Client: The target is a DUF2383 domain-containing protein from Flavobacteriales, possibly just one domain of it. Its site is mostly helical, and the design is a 63-residue minibinder.

Target: MRIDKNIHFLLEKLLNSYRENKILYLNSADSQYKPSFNRFFNHQAIIRNNMFFSISNILSEIGVEAEDVILKRPDIKQFMSTKIEREKEDLFYKNLKKDTEIKEILLKLVKIDNKKNRIEVYKKHLNKISESIKANKSYSVEVNEKMFLNT

Starting binder: MKKSKKKKNLEKAYDRVNRIERKAVIKLTDYGISPEEYKKNLKIIEKADKILDRLEEALEKEE

Co-folded model of the target and the binder:
């Protein structure tokens, strides 16, 4: 049975977004922030990797291999940055933007998919993404407040 | 506000363990990782997290 074209498109987009988000968190984990923030970034990368494989499994069940989807993606290097660039950027805000993009894809999938087991996966991912958004917002405020107090 | 030598040494140890963890996370999240390498790096991460927890407790006592 063929899956809805819109669901298929969103699943491919989601898979690639998880891979990009993982790379962004890994790149962020070498920041000059306090070490506990780098620990947070490392853990978020693991979470995105697990989410990637959850979606990869869904795609595999409908006959789509992750290798075919990922190999068609644009240059991933845009999510890599130099050490100097990372020092100048609000890495929590940068990751927050990507998490928010992922949240929007997940919300669409919950709305249009009709398979209960897949919807439960999307909802579990939504909970974790929402927690990540909350944490990134809080840490972004903390980092910017410290910069203000130290100037 | 001068940091104690003990606090500075604890911070250095934290950074070193955190870098070890990051290297393991990079390997663990590699798309093509073998099951054996996955288990190896997962153990490294779990061990590093226990050490980091102890270091965080020690750093809190130095404040």
């Amino acid at each position: 049975m063929r899956i809805d074209k819109n669901i298929h498109f969103l699943l491919e987009k989601l898979l690639n977004s998880y891979r990009e988000n993982k790379i962004l968190y890994l790149n962020s984990a070498d920041s000059q922030y306090k070490p506990s923030f780098n620990r947070f970034f490392n853990h978020q990368a693991i979470i995105r990797n697990n989410m990637f494989f959850s979606i990869s499994n869904i795609l595999s069940e409908i006959g789509v291999e992750a290798e075919d989807v990922i190999l068609k993606r644009p240059d991933i290097k845009q999510f890599m940055s130099t050490k100097i660039e990372r020092e100048k950027e609000d890495l929590f805000y940068k990751n927050l933007k990507k998490d928010t993009e992922i949240k929007e894809i997940l919300l669409k999938l919950v709305k249009i998919d009709n398979k209960k087991n897949r919807i439960e996966v999307y909802k579990k991912h939504l909970n974790k993404i929402s927690e990540s958004i909350k944490a990134n917002k809080s840490y972004s405020v903390e980092v910017n407040e410290k910069m203000f107090l130290n100037t | 506000m001068k940091k104690s030598k003990k606090k500075k040494n604890l911070e250095k140890a934290y950074d070193r363990v955190n870098r070890i963890e990051r290297k393991a996370v990079i390997k663990l999240t590699d798309y093509g990782i073998s099951p054996e390498e996955y288990k190896k790096n997962l153990k490294i991460i779990e061990k590093a997290d226990k050490i980091l927890d102890r270091l965080e407790e020690a750093l809190e006592k130095e404040e």

Consultant: The structures and binding effects discussed here are all inferred by computation, not measured.

Client: Binder N18, in the first helix, hydrogen-bonds to the backbone of target P35. What does N18D do?

Consultant: It is expected to hurt, and no reliable pose emerges. Aspartate lacks the amide's hydrogen-bond donor, which may be the reason.

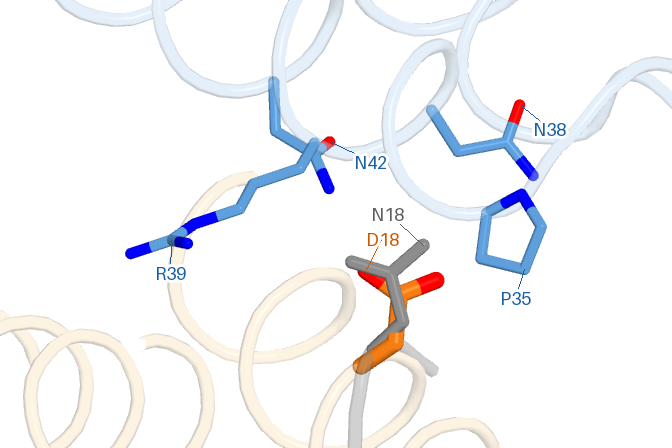
N18D near target P35, N38, R39 and N42, with the old side chain gray, the new orange and target residues blue. These views use one predicted model apiece and draw its polar contacts as dashes; only those that persist from model to model count as bonds in the text.

Client: And R22K? That first-helix arginine hydrogen-bonds to target L26's backbone and rests against A29, D30 and N42.

Consultant: This mutant is a far poorer predicted binder, with no dependable placement. Positive charge alone apparently cannot replace arginine's broad, hydrogen-bonding tip.

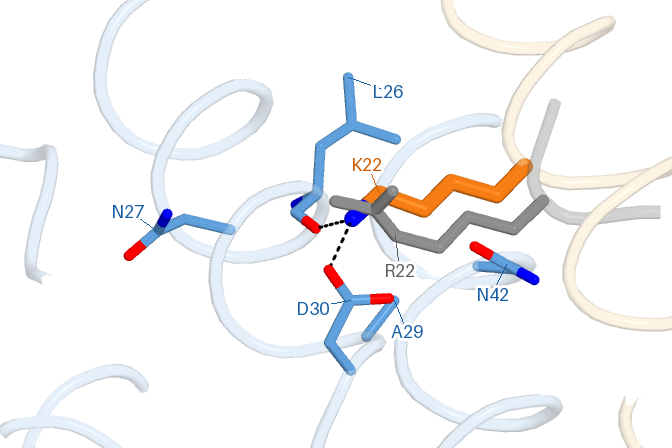
R22K near target L26, A29, D30 and N42.

Client: What if N18T replaces the asparagine bonded to target P35?

Consultant: The modelled interaction gets much stronger, and this becomes the parent sequence for subsequent mutants. T18 nestles against target N38 and R39 and makes a backbone hydrogen bond with N42. Elsewhere, binder D15 meets target P35, binder R19 forms a salt bridge with target D30, and binder E21 hydrogen-bonds to target N42. The compact, branched threonine probably seats the whole helix better.

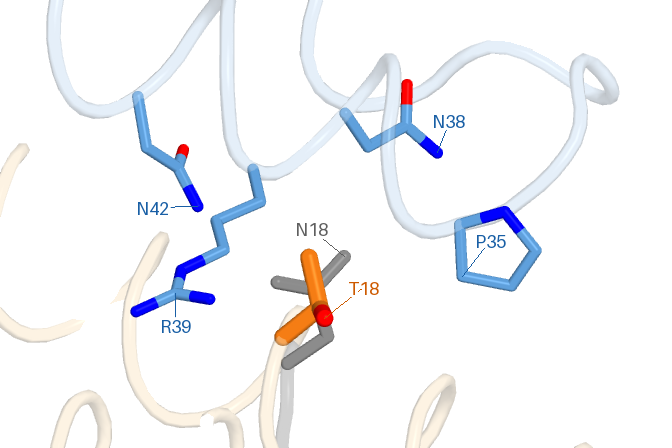
N18T near target P35, N38, R39 and N42.

Client: With binder D15 now touching target P35, how does D15E fare?

Consultant: Predicted binding is about the same, so D15 stays. E15 still touches P35, suggesting either length fits, although the bridge from binder R19 to target D30 disappears.

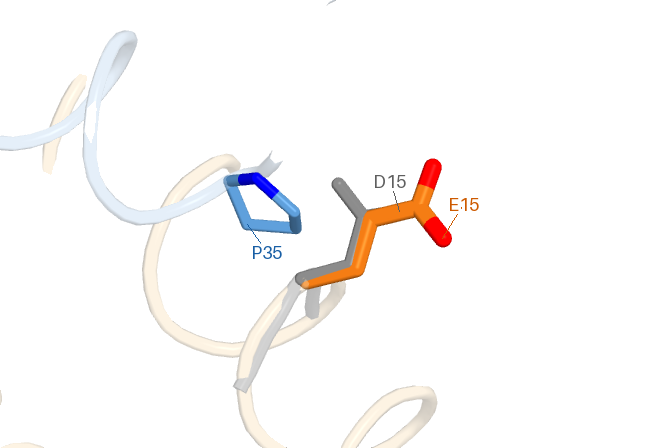
D15E beside target P35.

Client: What about K2P, in a binder loop with no lasting target contact?

Consultant: The prediction hardly moves, and K2 is retained. Proline also makes no lasting contact, which likely explains the indifference.

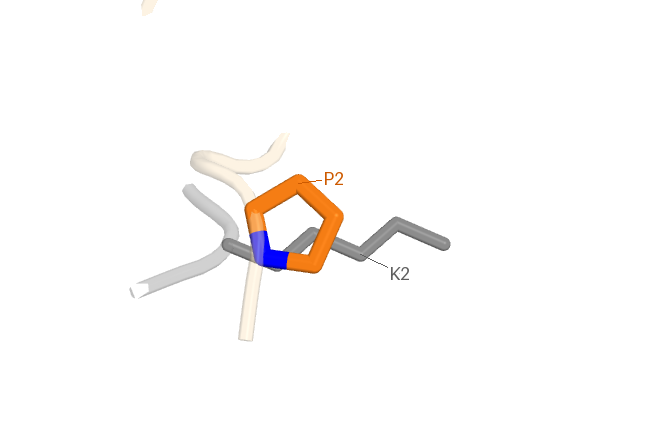
K2P, with no target residue close enough to show.

Client: In the binder's second helix, D49 has a salt bridge and backbone hydrogen bond with target R39, plus a hydrogen bond to H43. What happens with D49Q?

Consultant: It is predicted to bind far more weakly, and its pose is uncertain. Longer, neutral glutamine cannot form the salt bridge, which presumably helps anchor this helix.

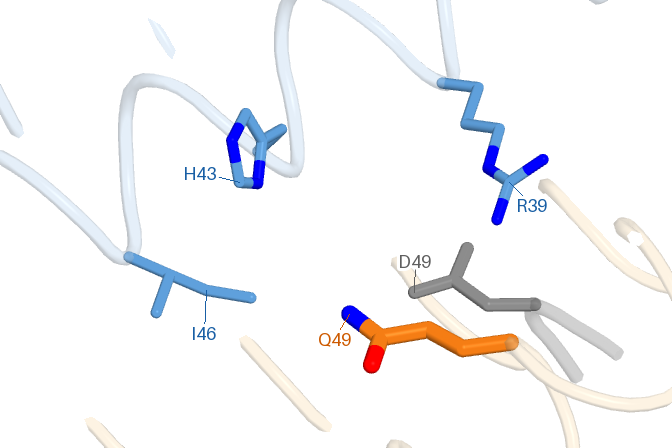
D49Q near target R39, H43 and I46.

Client: Binder L52 leans on target R39. How about L52V?

Consultant: That replacement is expected to hurt badly. No convincing pose results; valine may be too short to support the hydrocarbon part of the arginine.

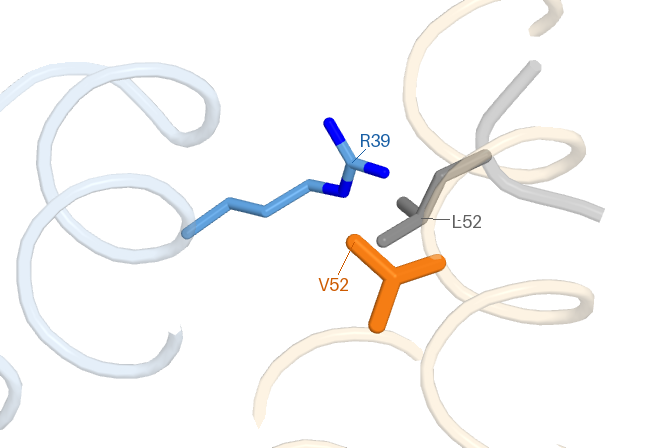
L52V beside target R39.

Client: E21D shortens the first-helix glutamate that hydrogen-bonds to target N42. What follows?

Consultant: The modelled interaction gets much weaker. D21 keeps that bond, but binder T18 loses target N38 and binder D49 loses its bond to target H43. Reaching N42 with a shorter side chain may pull both helices out of position.

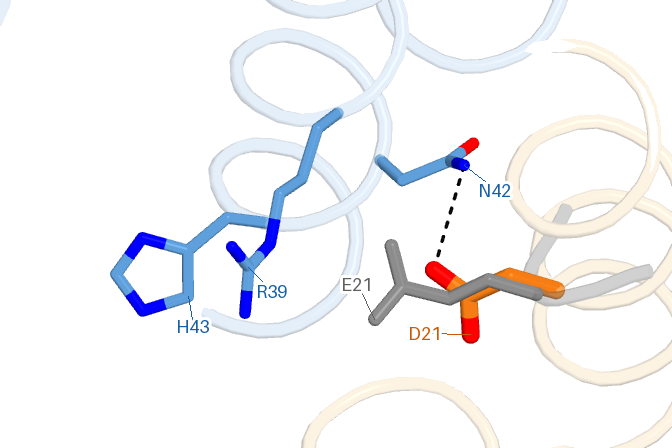
E21D near target R39, N42 and H43.

Client: And I45V, where the binder's second helix meets target I46?

Consultant: Expected binding is essentially unchanged, so I45 stays. Valine only grazes I46, and binder T18 loses target N38, suggesting that neither contact is decisive alone.

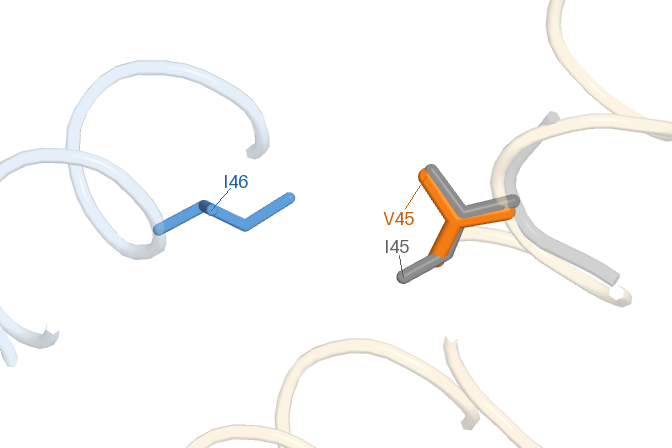
I45V beside target I46.

Client: Binder loop residue Y31 lies against target R19, K22, F52 and F53, also hydrogen-bonding to K22. What does Y31K do?

Consultant: It gives a poorer predicted binder. Lysine finds no stable contact, probably because it lacks a ring for the phenylalanines and brings positive charge toward two basic residues.

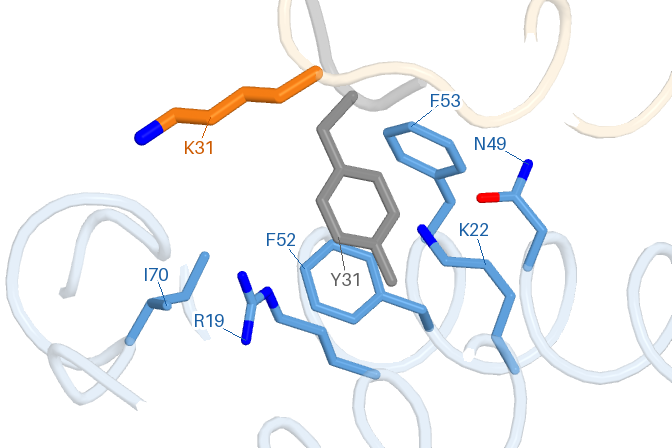
Y31K near target R19, K22, F52 and F53.

Client: Y14, in the binder's first helix, touches target P35 and S36. What about Y14E?

Consultant: This one is expected to help, and it joins N18T in the parent sequence. E14 touches only P35, while binder Y31 trades target R19 for E67. The contacts do not clearly explain the gain, though an acid may suit the surroundings of target R39.

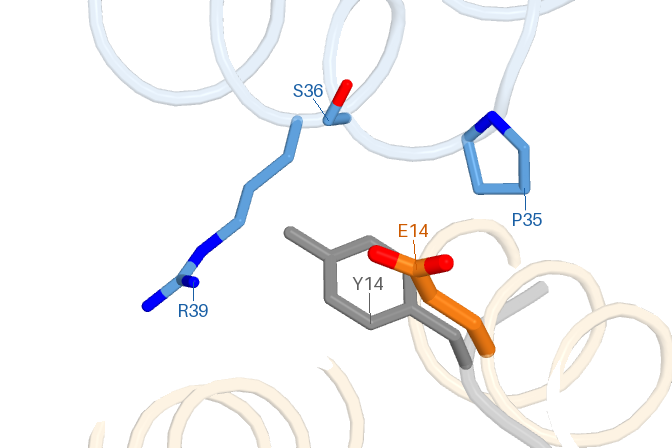
Y14E near target P35, S36 and R39.

Client: How does D53Q fare? That second-helix aspartate forms a salt bridge with target R39.

Consultant: The mutant is predicted to bind much more weakly. Glutamine scarcely contacts R39, binder D49 loses its backbone bond there, and binder E21 loses a bond to target H43. Binder Y31 also returns from target E67 to R19. The charge seems to hold a wider network together.

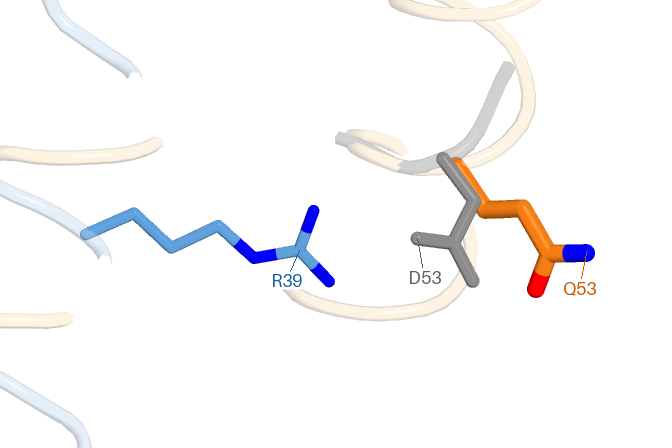
D53Q beside target R39.

Client: Binder E56 also bridges to target R39. What happens with E56W?

Consultant: The modelled interaction becomes far weaker, without a trustworthy pose. Lost charge, added bulk or both could be responsible.

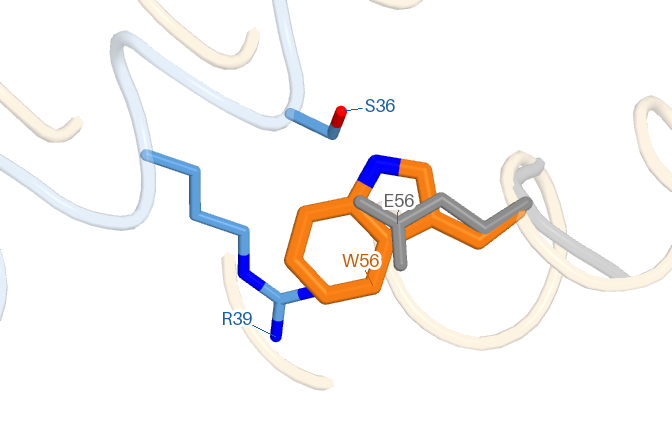
E56W laid onto the earlier design's pose, near target S36 and R39.

Client: And N9A, at a first-helix position with no persistent target contact?

Consultant: It makes no appreciable predicted difference, so N9 remains. Alanine does not engage the target either, suggesting this position lies outside the interface.

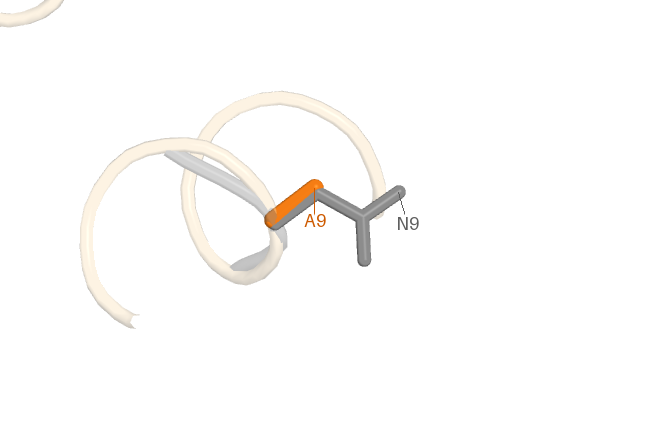
N9A, with no target residue near enough to draw.

Client: What if E56Y replaces the glutamate paired with target R39?

Consultant: The result is a much poorer predicted binder. Tyrosine does rest against R39, but that contact apparently cannot substitute for the salt bridge.

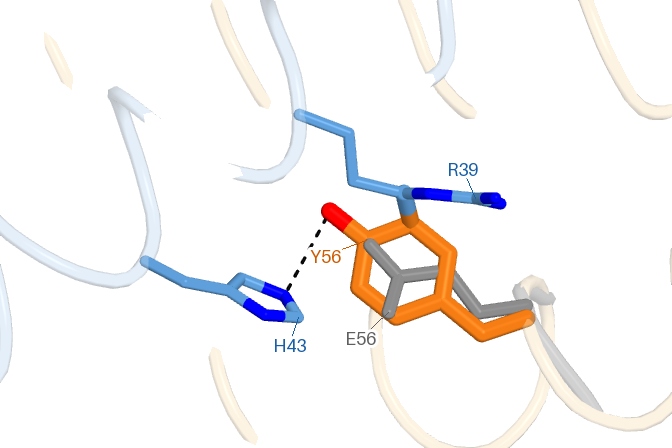
E56Y near target R39 and H43, with the old binder laid onto the new pose.

Client: Binder R22 still bonds to target L26's backbone and touches A29 and D30. How about R22N?

Consultant: Weaker binding is predicted. Asparagine instead touches and hydrogen-bonds to target N42, while binder T18 and E21 lose their bonds to it and T18 moves from target R39 to P35. Binder V25 and T29 gain contacts with target N42 and I46, respectively. Like lysine, asparagine seems unable to reproduce arginine's combination of reach and hydrogen bonding.

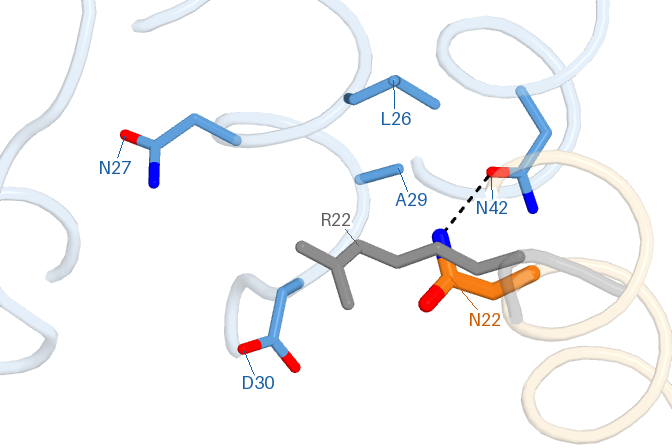
R22N near target L26, A29, D30 and N42.

Client: T18S removes a methyl group from the threonine contacting target N38, R39 and N42. What is the effect?

Consultant: It is expected to hurt. Serine merely brushes target P35, binder R19 loses target D30 and S31, and binder E21 loses its bond to target N42. New contacts from binder V25, T29 and Y31 do not appear to compensate. Threonine's methyl branch, absent from serine, asparagine and aspartate, probably sets the helix's fit.

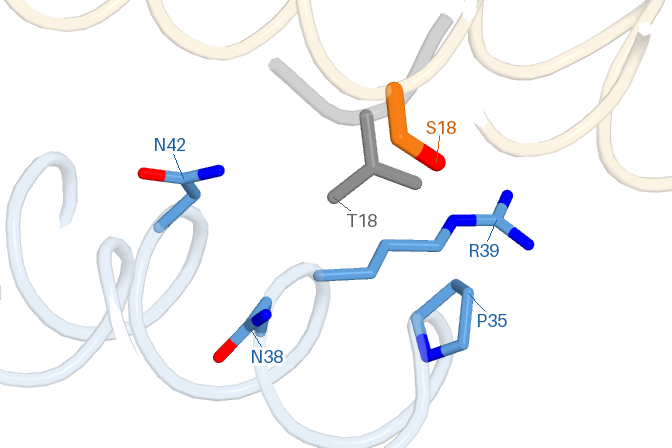
T18S near target P35, N38, R39 and N42.

Client: And E56D, shortening the binder glutamate that bridges to target R39?

Consultant: The modelled interaction holds about level, so the parent sequence keeps E56. Aspartate preserves the salt bridge. Alongside the aromatic replacements, this suggests charge matters more here than exact length.

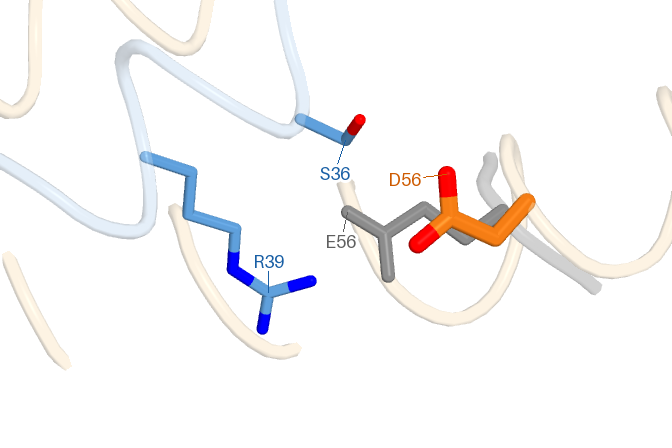
E56D near target S36 and R39.

Client: Which design comes out best overall?

Consultant: Y14E+N18T, which is predicted to bind far more tightly than the starting binder and has a confidently modelled interface.

Its sequence is: MKKSKKKKNLEKAEDRVTRIERKAVIKLTDYGISPEEYKKNLKIIEKADKILDRLEEALEKEE

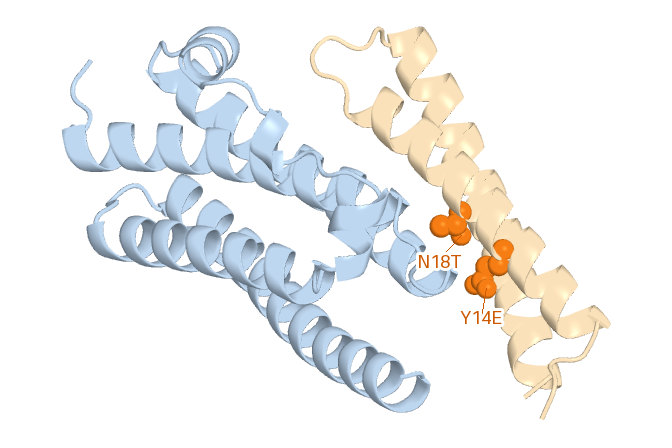
The final complex, with the target pale blue, the binder pale orange and the Y14E+N18T side chains as orange spheres.

Client: So what does this target want from a binder?

Consultant: The predictions favor surrounding target R39 with second-helix acids: D49, D53 and either glutamate or aspartate at 56, with L52 alongside. On the binder's first helix, they favor branched T18 against target N38 and R39, full-length E21 reaching target N42 and H43, and R22 extending to target L26's backbone. Glutamate is preferred to tyrosine at binder position 14, and aromatic Y31 suits target F52 and F53.

Binder positions 2, 9, 15 and 45 tolerate the replacements tried. The predictions argue against neutralizing the second-helix acids around target R39, shortening binder E21 or L52, exchanging R22 for lysine or asparagine, putting serine or aspartate at 18, or placing lysine at 31.